# Editing an antibody Fv against a DUF6455 protein

The target was a DUF6455 domain-containing protein from Yoonia sediminilitoris.

Target sequence: MKPMGEPRKHYWQVLKMANATGTPLQAAFEDGDLGSADFADLITKCQRCPQPEKCSVILDRVRKLPDTPDFCPNRETYARLRRQA

Starting Fv, numbered sequentially along each chain: VH: EVQLQESGPSLVKPSQTLSLTCSVTGDSVSLADWSWIRKFPGNKLEYMGYIDYLGDADYHPSLKSRISITRDTSKNQYYLQLNSVTTEDTATYYCASYSGGVWGAGTTVTVSS VL: DIVLTQSPATLSVTPGDSVSLSCRASQSVDKNLHWYQQKSHESPRLLIKYVSYLMSGIPSRFSGSGSGTDFTLSINSVETEDFGMYFCQQSKSDPWTFGGGTKLEIK

Folding the sequences together gives this model.
Amino acid sequence: MKPMGEPRKHYWQVLKMANATGTPLQAAFEDGDLGSADFADLITKCQRCPQPEKCSVILDRVRKLPDTPDFCPNRETYARLRRQA
Amino acid sequence: EVQLQESGPSLVKPSQTLSLTCSVTGDSVSLADWSWIRKFPGNKLEYMGYIDYLGDADYHPSLKSRISITRDTSKNQYYLQLNSVTTEDTATYYCASYSGGVWGAGTTVTVSS
Amino acid sequence: DIVLTQSPATLSVTPGDSVSLSCRASQSVDKNLHWYQQKSHESPRLLIKYVSYLMSGIPSRFSGSGSGTDFTLSINSVETEDFGMYFCQQSKSDPWTFGGGTKLEIK
Repeated sequence: MKPMGEPRKHYWQVLKMANATGTPLQAAFEDGDLGSADFADLITKCQRCPQPEKCSVILDRVRKLPDTPDFCPNRETYARLRRQA
Repeated sequence: EVQLQESGPSLVKPSQTLSLTCSVTGDSVSLADWSWIRKFPGNKLEYMGYIDYLGDADYHPSLKSRISITRDTSKNQYYLQLNSVTTEDTATYYCASYSGGVWGAGTTVTVSS
Repeated sequence: DIVLTQSPATLSVTPGDSVSLSCRASQSVDKNLHWYQQKSHESPRLLIKYVSYLMSGIPSRFSGSGSGTDFTLSINSVETEDFGMYFCQQSKSDPWTFGGGTKLEIK
């Protein structure tokens, strides 16, 4: 089992990745497309990220990404939320 | 350690083109997004635009008709070109990383006849 | 454009005082609000990203709070090196915008 990262750090990483990919987290939460348990799951999955350092480097360097990186465990969720918007 | 340094003229006449260079050391200009920001007299800051890691630029809507941001990856530099300047373009111009974590020292440009 | 209104325009304090600087957005920016410091003859320095994430090397006497439209930068026990300009900046919507600044000066 891979060690989990710090929860507060991964909360910020989820927000940063959503912003970078154009994923409307706040709107999805307000519209009911993303519940509190779903948001907690985003953080938990991000804590188990196989490449957390690479993720941080990317998000510190670039404003926008064309899509969620392949290594991101939340890739499918971000894509679904973008489609539902 | 990433460092940014602006260079270019300190005085430009109205209607001319302002051209500035940002030299990047300690990182590759092709591996990140880079911005131009200016500070007017009176301490107002304006985000002018950025060039992304793919080489595509995006600009503040009020400047879009007369601004160009480009790069030269072989020189590890990126550039600002602002056409048809007026005295209202007098400002200190900064290059900066997109995140705002690294800034150049700034260069003051006066637009005056 | 999202307008960021900072208040007060000038805040005069004695070293050792604790202060709060306000930034209000014309529409919600969620948590996409950042704080910069700029001292005389220096470039802006990023203090805080995303409301409350303190950048490396920034003293712990700086903190941030808020969400949506109302944000606060707090400095606990101001030191002489803290005097200068403070700007908020939003990254929710293009174009990215800065507040008009608060000048923190010695009383």

All structures and effects on binding described here were computed, not measured.

## Step 1: Heavy-chain D58T

Heavy-chain Asp58, in CDR-H2, had no consistent contact with the target. Changing it to threonine was predicted to be tolerated, with essentially no effect, and the starting design remained the incumbent. Thr58 made no lasting contact either, which probably explains the indifference.

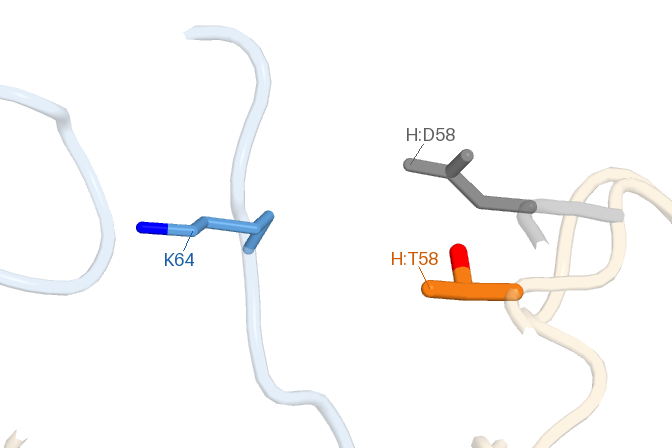
Heavy-chain D58T near target Lys64, with the old side chain gray, the new one orange and the target blue. These views use one predicted model apiece and draw its polar contacts as dashes; the description keeps to bonds found in a majority of the models.

## Step 2: Heavy-chain Y50K

This edit put lysine in place of heavy-chain Tyr50, a CDR-H2 residue lying against target Arg63. It was predicted to impair binding and was dropped. The variant could not be placed reliably on the target. A likely cause was the exchange of an aromatic face, which suits arginine, for a positive charge that repels it.

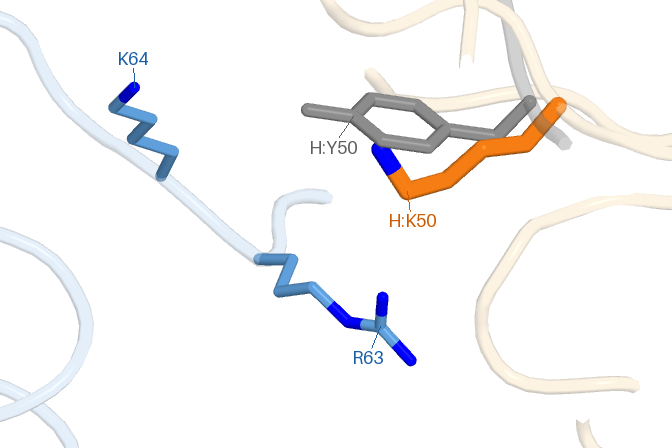
Heavy-chain Y50K with target Arg63 and Lys64.

## Step 3: Light-chain Y53I

Light-chain Tyr53, in CDR-L2, only grazed Trp12 and Lys16 on a target helix. Isoleucine here was predicted to be damaging, so the incumbent stayed. No dependable binding geometry emerged, and such faint original contacts do little to explain the loss.

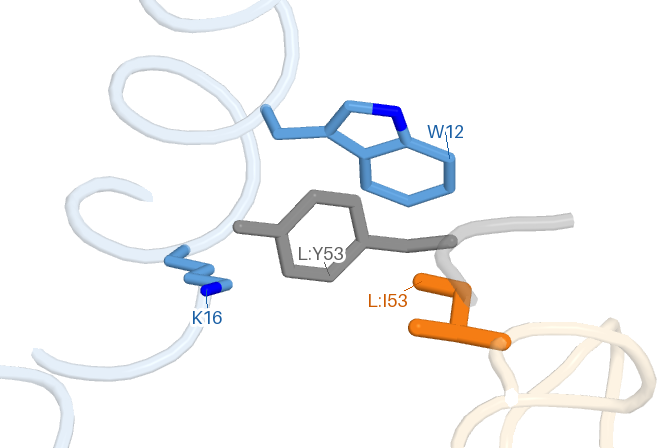
Light-chain Y53I with target Trp12 and Lys16.

## Step 4: Heavy-chain Y50W

Heavy-chain Tyr50, the ring beside target Arg63, was next changed to tryptophan. The edit was predicted to improve binding, and the variant became the incumbent.

Trp50 still rested against target Arg63, which gained a salt bridge from heavy-chain Asp58. Heavy-chain Tyr98 also settled against target Leu59, and light-chain Lys31 against target Leu15. Together with the lysine result, this suggests that the arginine favored a broad, electron-rich ring, a good partner for cation–π interaction.

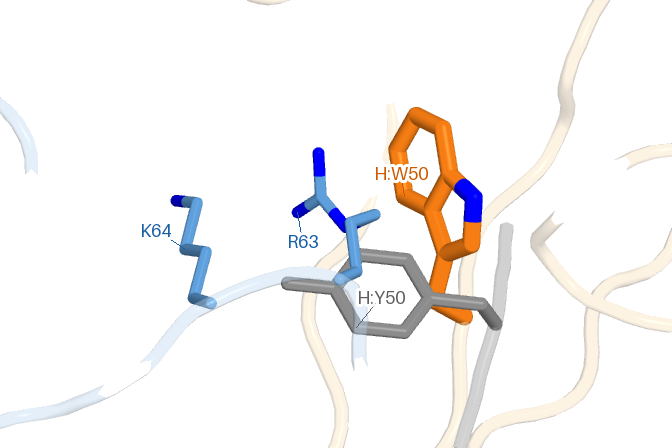
Heavy-chain Y50W with target Arg63 and Lys64.

## Step 5: Heavy-chain Y98F

In CDR-H3, heavy-chain Tyr98 lay along target residues Leu59 to Arg63 and hydrogen-bonded to the backbone of Leu59 and Val62. Phenylalanine, which lacks the hydroxyl, was predicted to be advantageous and was carried forward.

Phe98 gave up those hydrogen bonds and the Leu59 contact but still covered target Asp60 to Arg63. The ring was apparently what mattered. A buried hydroxyl must shed its water, and its bonds may not have repaid that cost.

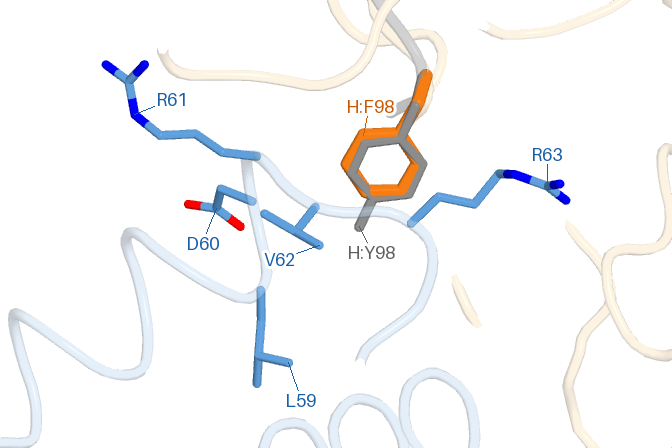
Heavy-chain Y98F with target Leu59 through Arg63.

## Step 6: Heavy-chain L31R

Heavy-chain Leu31, in CDR-H1, used its backbone to hydrogen-bond with target Arg61. Arginine in its place was predicted to impair binding and was not kept. Arg31 only brushed target Arg61, and a backbone hydrogen bond from light-chain Ser91 to target Asn19 also vanished. Repulsion between the arginines may have shifted the Fv.

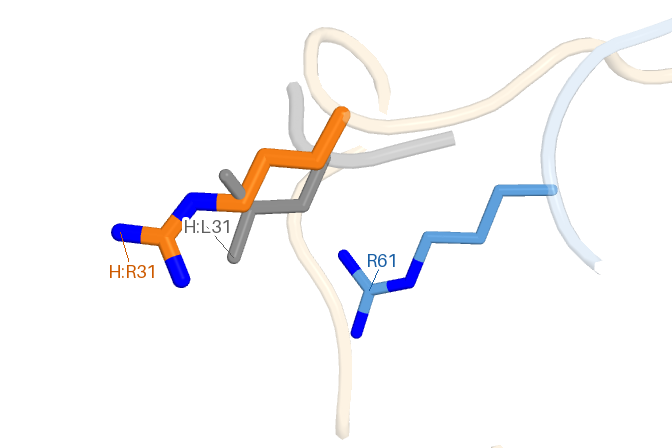
Heavy-chain L31R with target Arg61.

## Step 7: Heavy-chain G101S

Serine replaced heavy-chain Gly101, a CDR-H3 residue with no persistent target contact. This was predicted to improve binding, giving a new incumbent. Ser101 did not engage the target either, so contacts do not explain the gain. Serine is less flexible than glycine and might have steadied the loop.

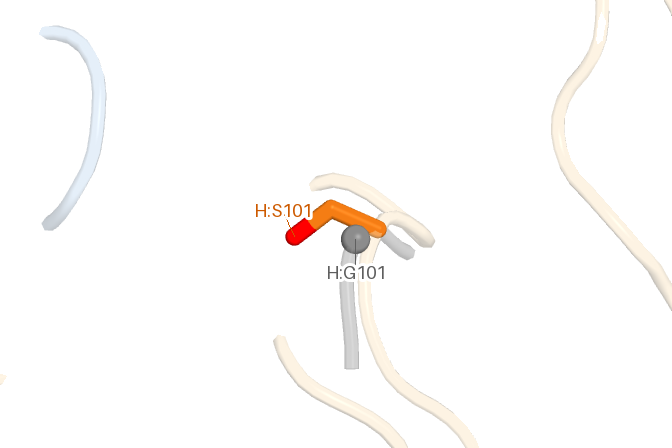
Heavy-chain G101S, with no target residue near enough to be drawn.

## Step 8: Light-chain D94W

Light-chain Asp94, in CDR-L3, formed salt bridges with target Arg63 and Lys64 in the incumbent. Tryptophan there was predicted to be severely damaging and was rejected. The model found no convincing arrangement of the complex. Presumably a bulky neutral ring could not replace the charge pairing at this basic loop.

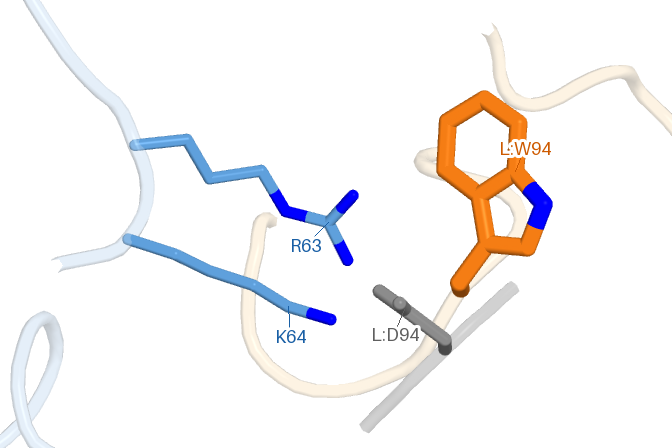
Light-chain D94W with target Arg63 and Lys64.

## Step 9: Heavy-chain S99N

Heavy-chain Ser99, in CDR-H3, had no regular partner on the target. The edit to asparagine was predicted to be advantageous, and it joined the incumbent. Asn99 hydrogen-bonded to the backbone of target Asp60. Its longer side chain probably reached a group that serine could not, without adding charge.

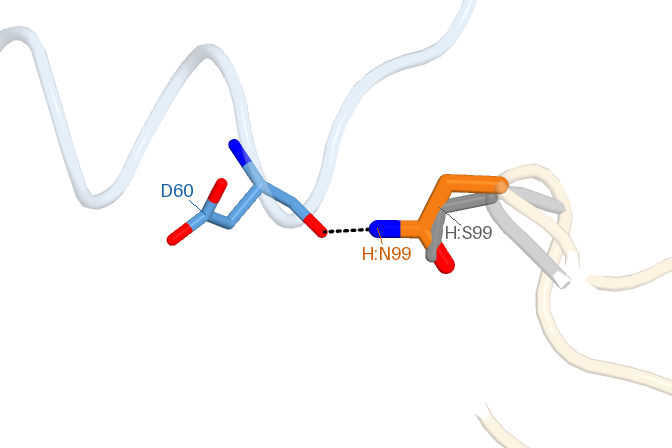
Heavy-chain S99N with target Asp60.

## Step 10: Heavy-chain Y53V

Valine was tried at heavy-chain Tyr53, whose CDR-H2 ring leaned on target Val62. The edit was predicted to impair binding, and tyrosine stayed. Val53 hardly reached target Val62, while light-chain Lys49 came close to the similarly charged target Lys16. Valine was probably too short to preserve the hydrophobic contact.

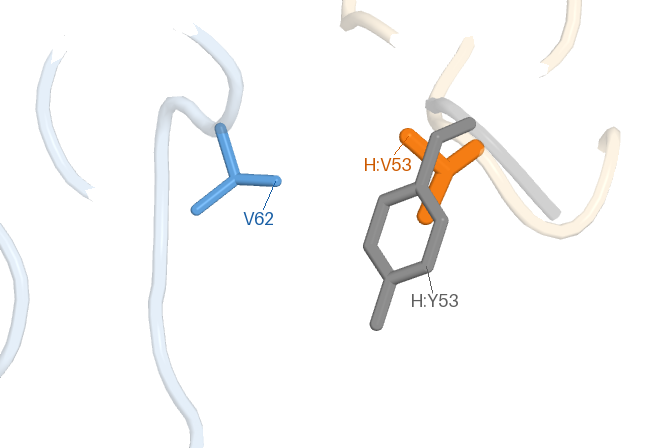
Heavy-chain Y53V with target Val62.

## Step 11: Heavy-chain D33N

Heavy-chain Asp33, in CDR-H1, made a backbone-to-backbone hydrogen bond with target Arg61, nestled against target Val62 and Arg63, and hydrogen-bonded to the Arg63 backbone. Its conversion to asparagine was predicted to impair binding severely and was discarded.

The variant's position on the target became uncertain. Asparagine has nearly the same shape as aspartate, so the negative charge or the carboxylate's ability to accept hydrogen bonds was probably important.

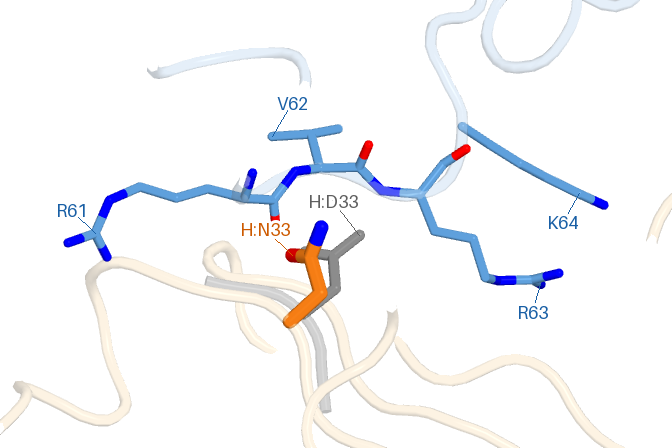
Heavy-chain D33N, laid onto the incumbent's pose, with target Arg61 through Lys64.

## Step 12: Light-chain S91E

In CDR-L3, light-chain Ser91 hydrogen-bonded to target Asn19 through both backbone and side chain. Glutamate was predicted to be highly damaging, leaving the incumbent unchanged.

Glu91 kept those bonds, but light-chain Asn32 and Tyr50 lost their hold on target Asn19. The larger, charged residue seems to have crowded out its neighbors, showing why an edit's own contacts can mislead.

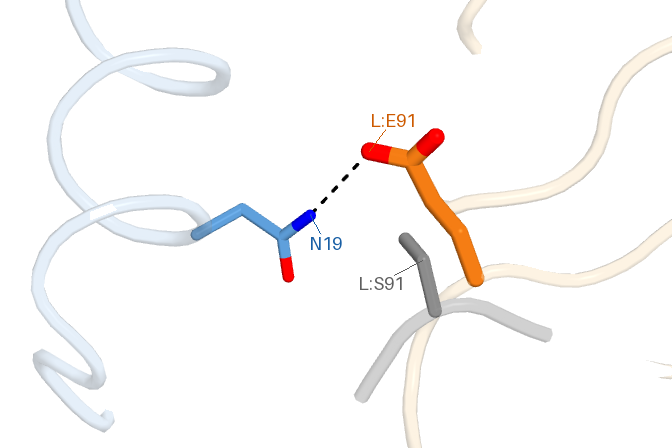
Light-chain S91E with target Asn19.

## Step 13: Light-chain W96M

Methionine replaced light-chain Trp96, a CDR-L3 ring flanking target Arg63. A large impairment of binding was predicted, and the edit was abandoned. No reliable model of the complex resulted. Although hydrophobic, methionine lacks the rigid aromatic face that probably supported the arginine.

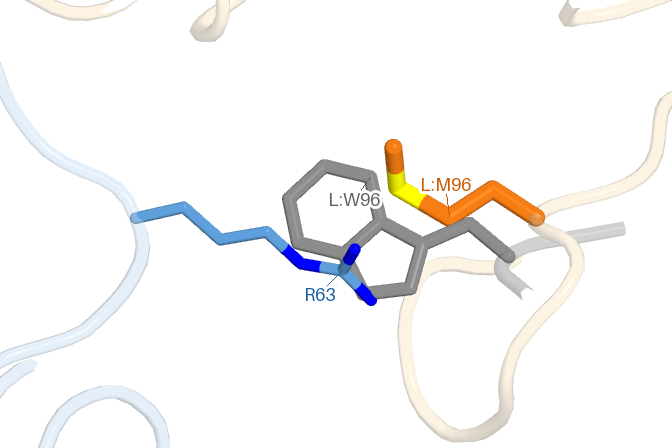
Light-chain W96M with target Arg63.

## Step 14: Light-chain Y50M

Light-chain Tyr50, in CDR-L2, spanned target Trp12, Leu15, Lys16 and Asn19, and hydrogen-bonded to Asn19. Methionine was predicted to be damaging and was set aside.

Met50 retained the other contacts but lost target Asn19, as did the side-chain hydrogen bond from light-chain Ser91. Light-chain Lys49 also approached target Lys16. Hydrophobic bulk apparently did only part of tyrosine's job.

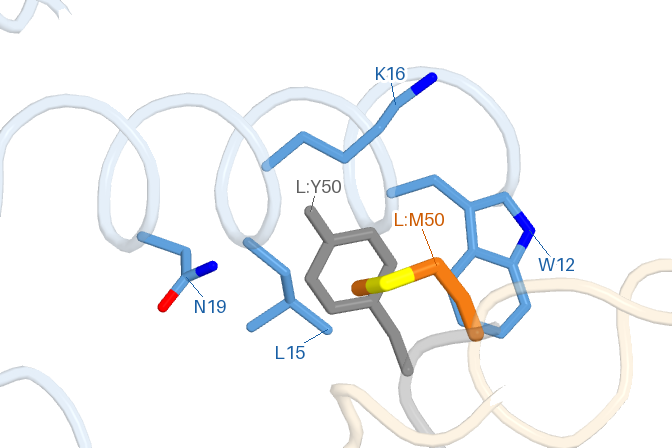
Light-chain Y50M with target Trp12, Leu15, Lys16 and Asn19.

## Step 15: Light-chain Y50E

The same light-chain Tyr50, stretching from target Trp12 to Asn19, was changed to glutamate. This edit was predicted to impair binding greatly, so the incumbent stood.

Glu50 formed a salt bridge with target Lys16 but touched nothing else. Light-chain Lys31 gained contact with target Trp12, while light-chain Asp30, Asn32 and Tyr53 lost their packing with target Gln26, Asn19 and Trp12, respectively. Both substitutions suggest that this site needed broad coverage plus a hydrogen bond, which an ion pair could not replace.

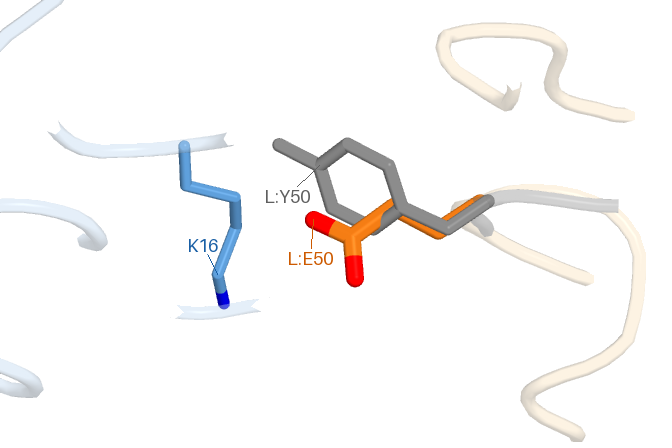
Light-chain Y50E with target Lys16, the old binder laid onto the new pose.

## Step 16: Light-chain D30Y

Light-chain Asp30, in CDR-L1, touched target Gln26 and hydrogen-bonded to the backbone of target Ala27. Tyrosine was predicted to be tolerated but offered no clear gain, and it was not adopted. Tyr30 lay against target Leu25 and Gln26, so added packing may have offset the lost hydrogen bond.

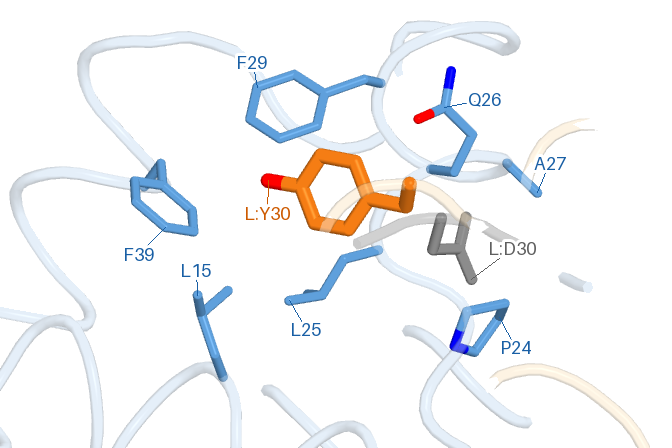
Light-chain D30Y with nearby target residues, including Leu25, Gln26 and Ala27.

## Step 17: Light-chain N32P

Proline was placed at light-chain Asn32, a CDR-L1 residue abutting target Asn19. The edit was predicted to impair binding and was not retained. Pro32 still touched target Asn19, but the side-chain hydrogen bond from light-chain Ser91 was lost, and light-chain Lys49 neared target Lys16. Proline's constrained backbone may have disturbed the local fit.

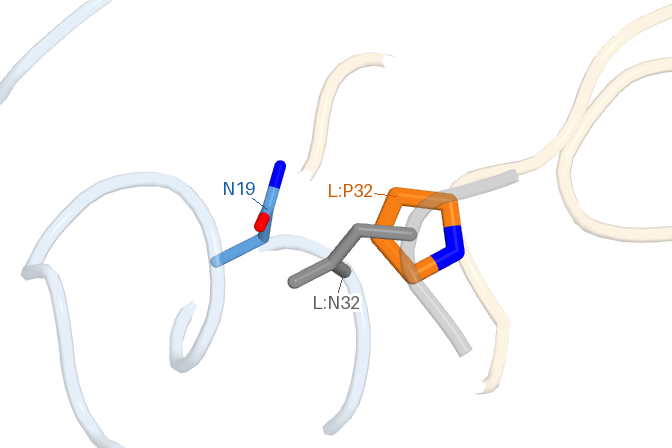
Light-chain N32P with target Asn19.

## The resulting design

The best design carried heavy-chain Y50W, Y98F, S99N and G101S, with the light chain unchanged. It was predicted to bind far better than the starting Fv, through a confidently modelled interface.

Final sequence: VH: EVQLQESGPSLVKPSQTLSLTCSVTGDSVSLADWSWIRKFPGNKLEYMGWIDYLGDADYHPSLKSRISITRDTSKNQYYLQLNSVTTEDTATYYCASFNGSVWGAGTTVTVSS VL: DIVLTQSPATLSVTPGDSVSLSCRASQSVDKNLHWYQQKSHESPRLLIKYVSYLMSGIPSRFSGSGSGTDFTLSINSVETEDFGMYFCQQSKSDPWTFGGGTKLEIK

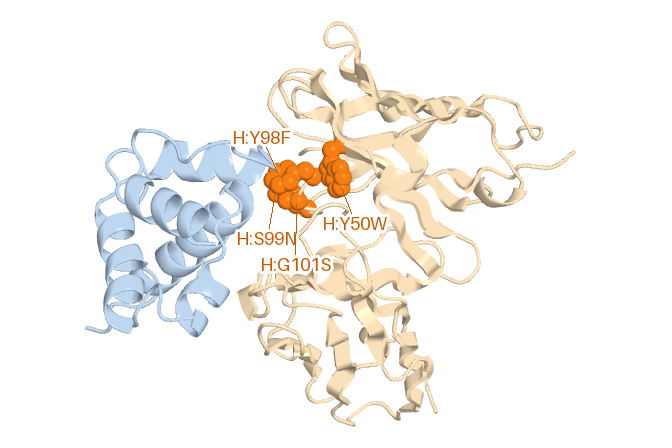
The final complex, with the target pale blue, the binder pale orange and the changed side chains as orange spheres.

## What this target wants from a binder

At the largely basic target stretch from Asp60 to Lys64, the predictions favored aromatic rings and carboxylates. Heavy-chain Trp50 and Phe98 and light-chain Trp96 surrounded target Arg63, while heavy-chain Tyr53 covered target Val62. Heavy-chain Asp33 and light-chain Asp94 appeared especially important. Heavy-chain Asp27 and Asp58 added salt bridges to target Arg61 and Arg63, respectively. In CDR-H3, the predictions preferred asparagine at heavy-chain 99, reaching the target backbone, and serine over glycine at 101.

On the target helix from Trp12 to Asn19, they favored tyrosines at light-chain 50 and 53, with small, polar light-chain Ser91 and Asn32 around target Asn19. Light-chain 30 accepted either aspartate or tyrosine.

The predictions argued against placing positive charges beside the target's arginines, removing the key carboxylates, replacing interface rings with non-aromatic side chains, and putting bulky charge or proline next to target Asn19.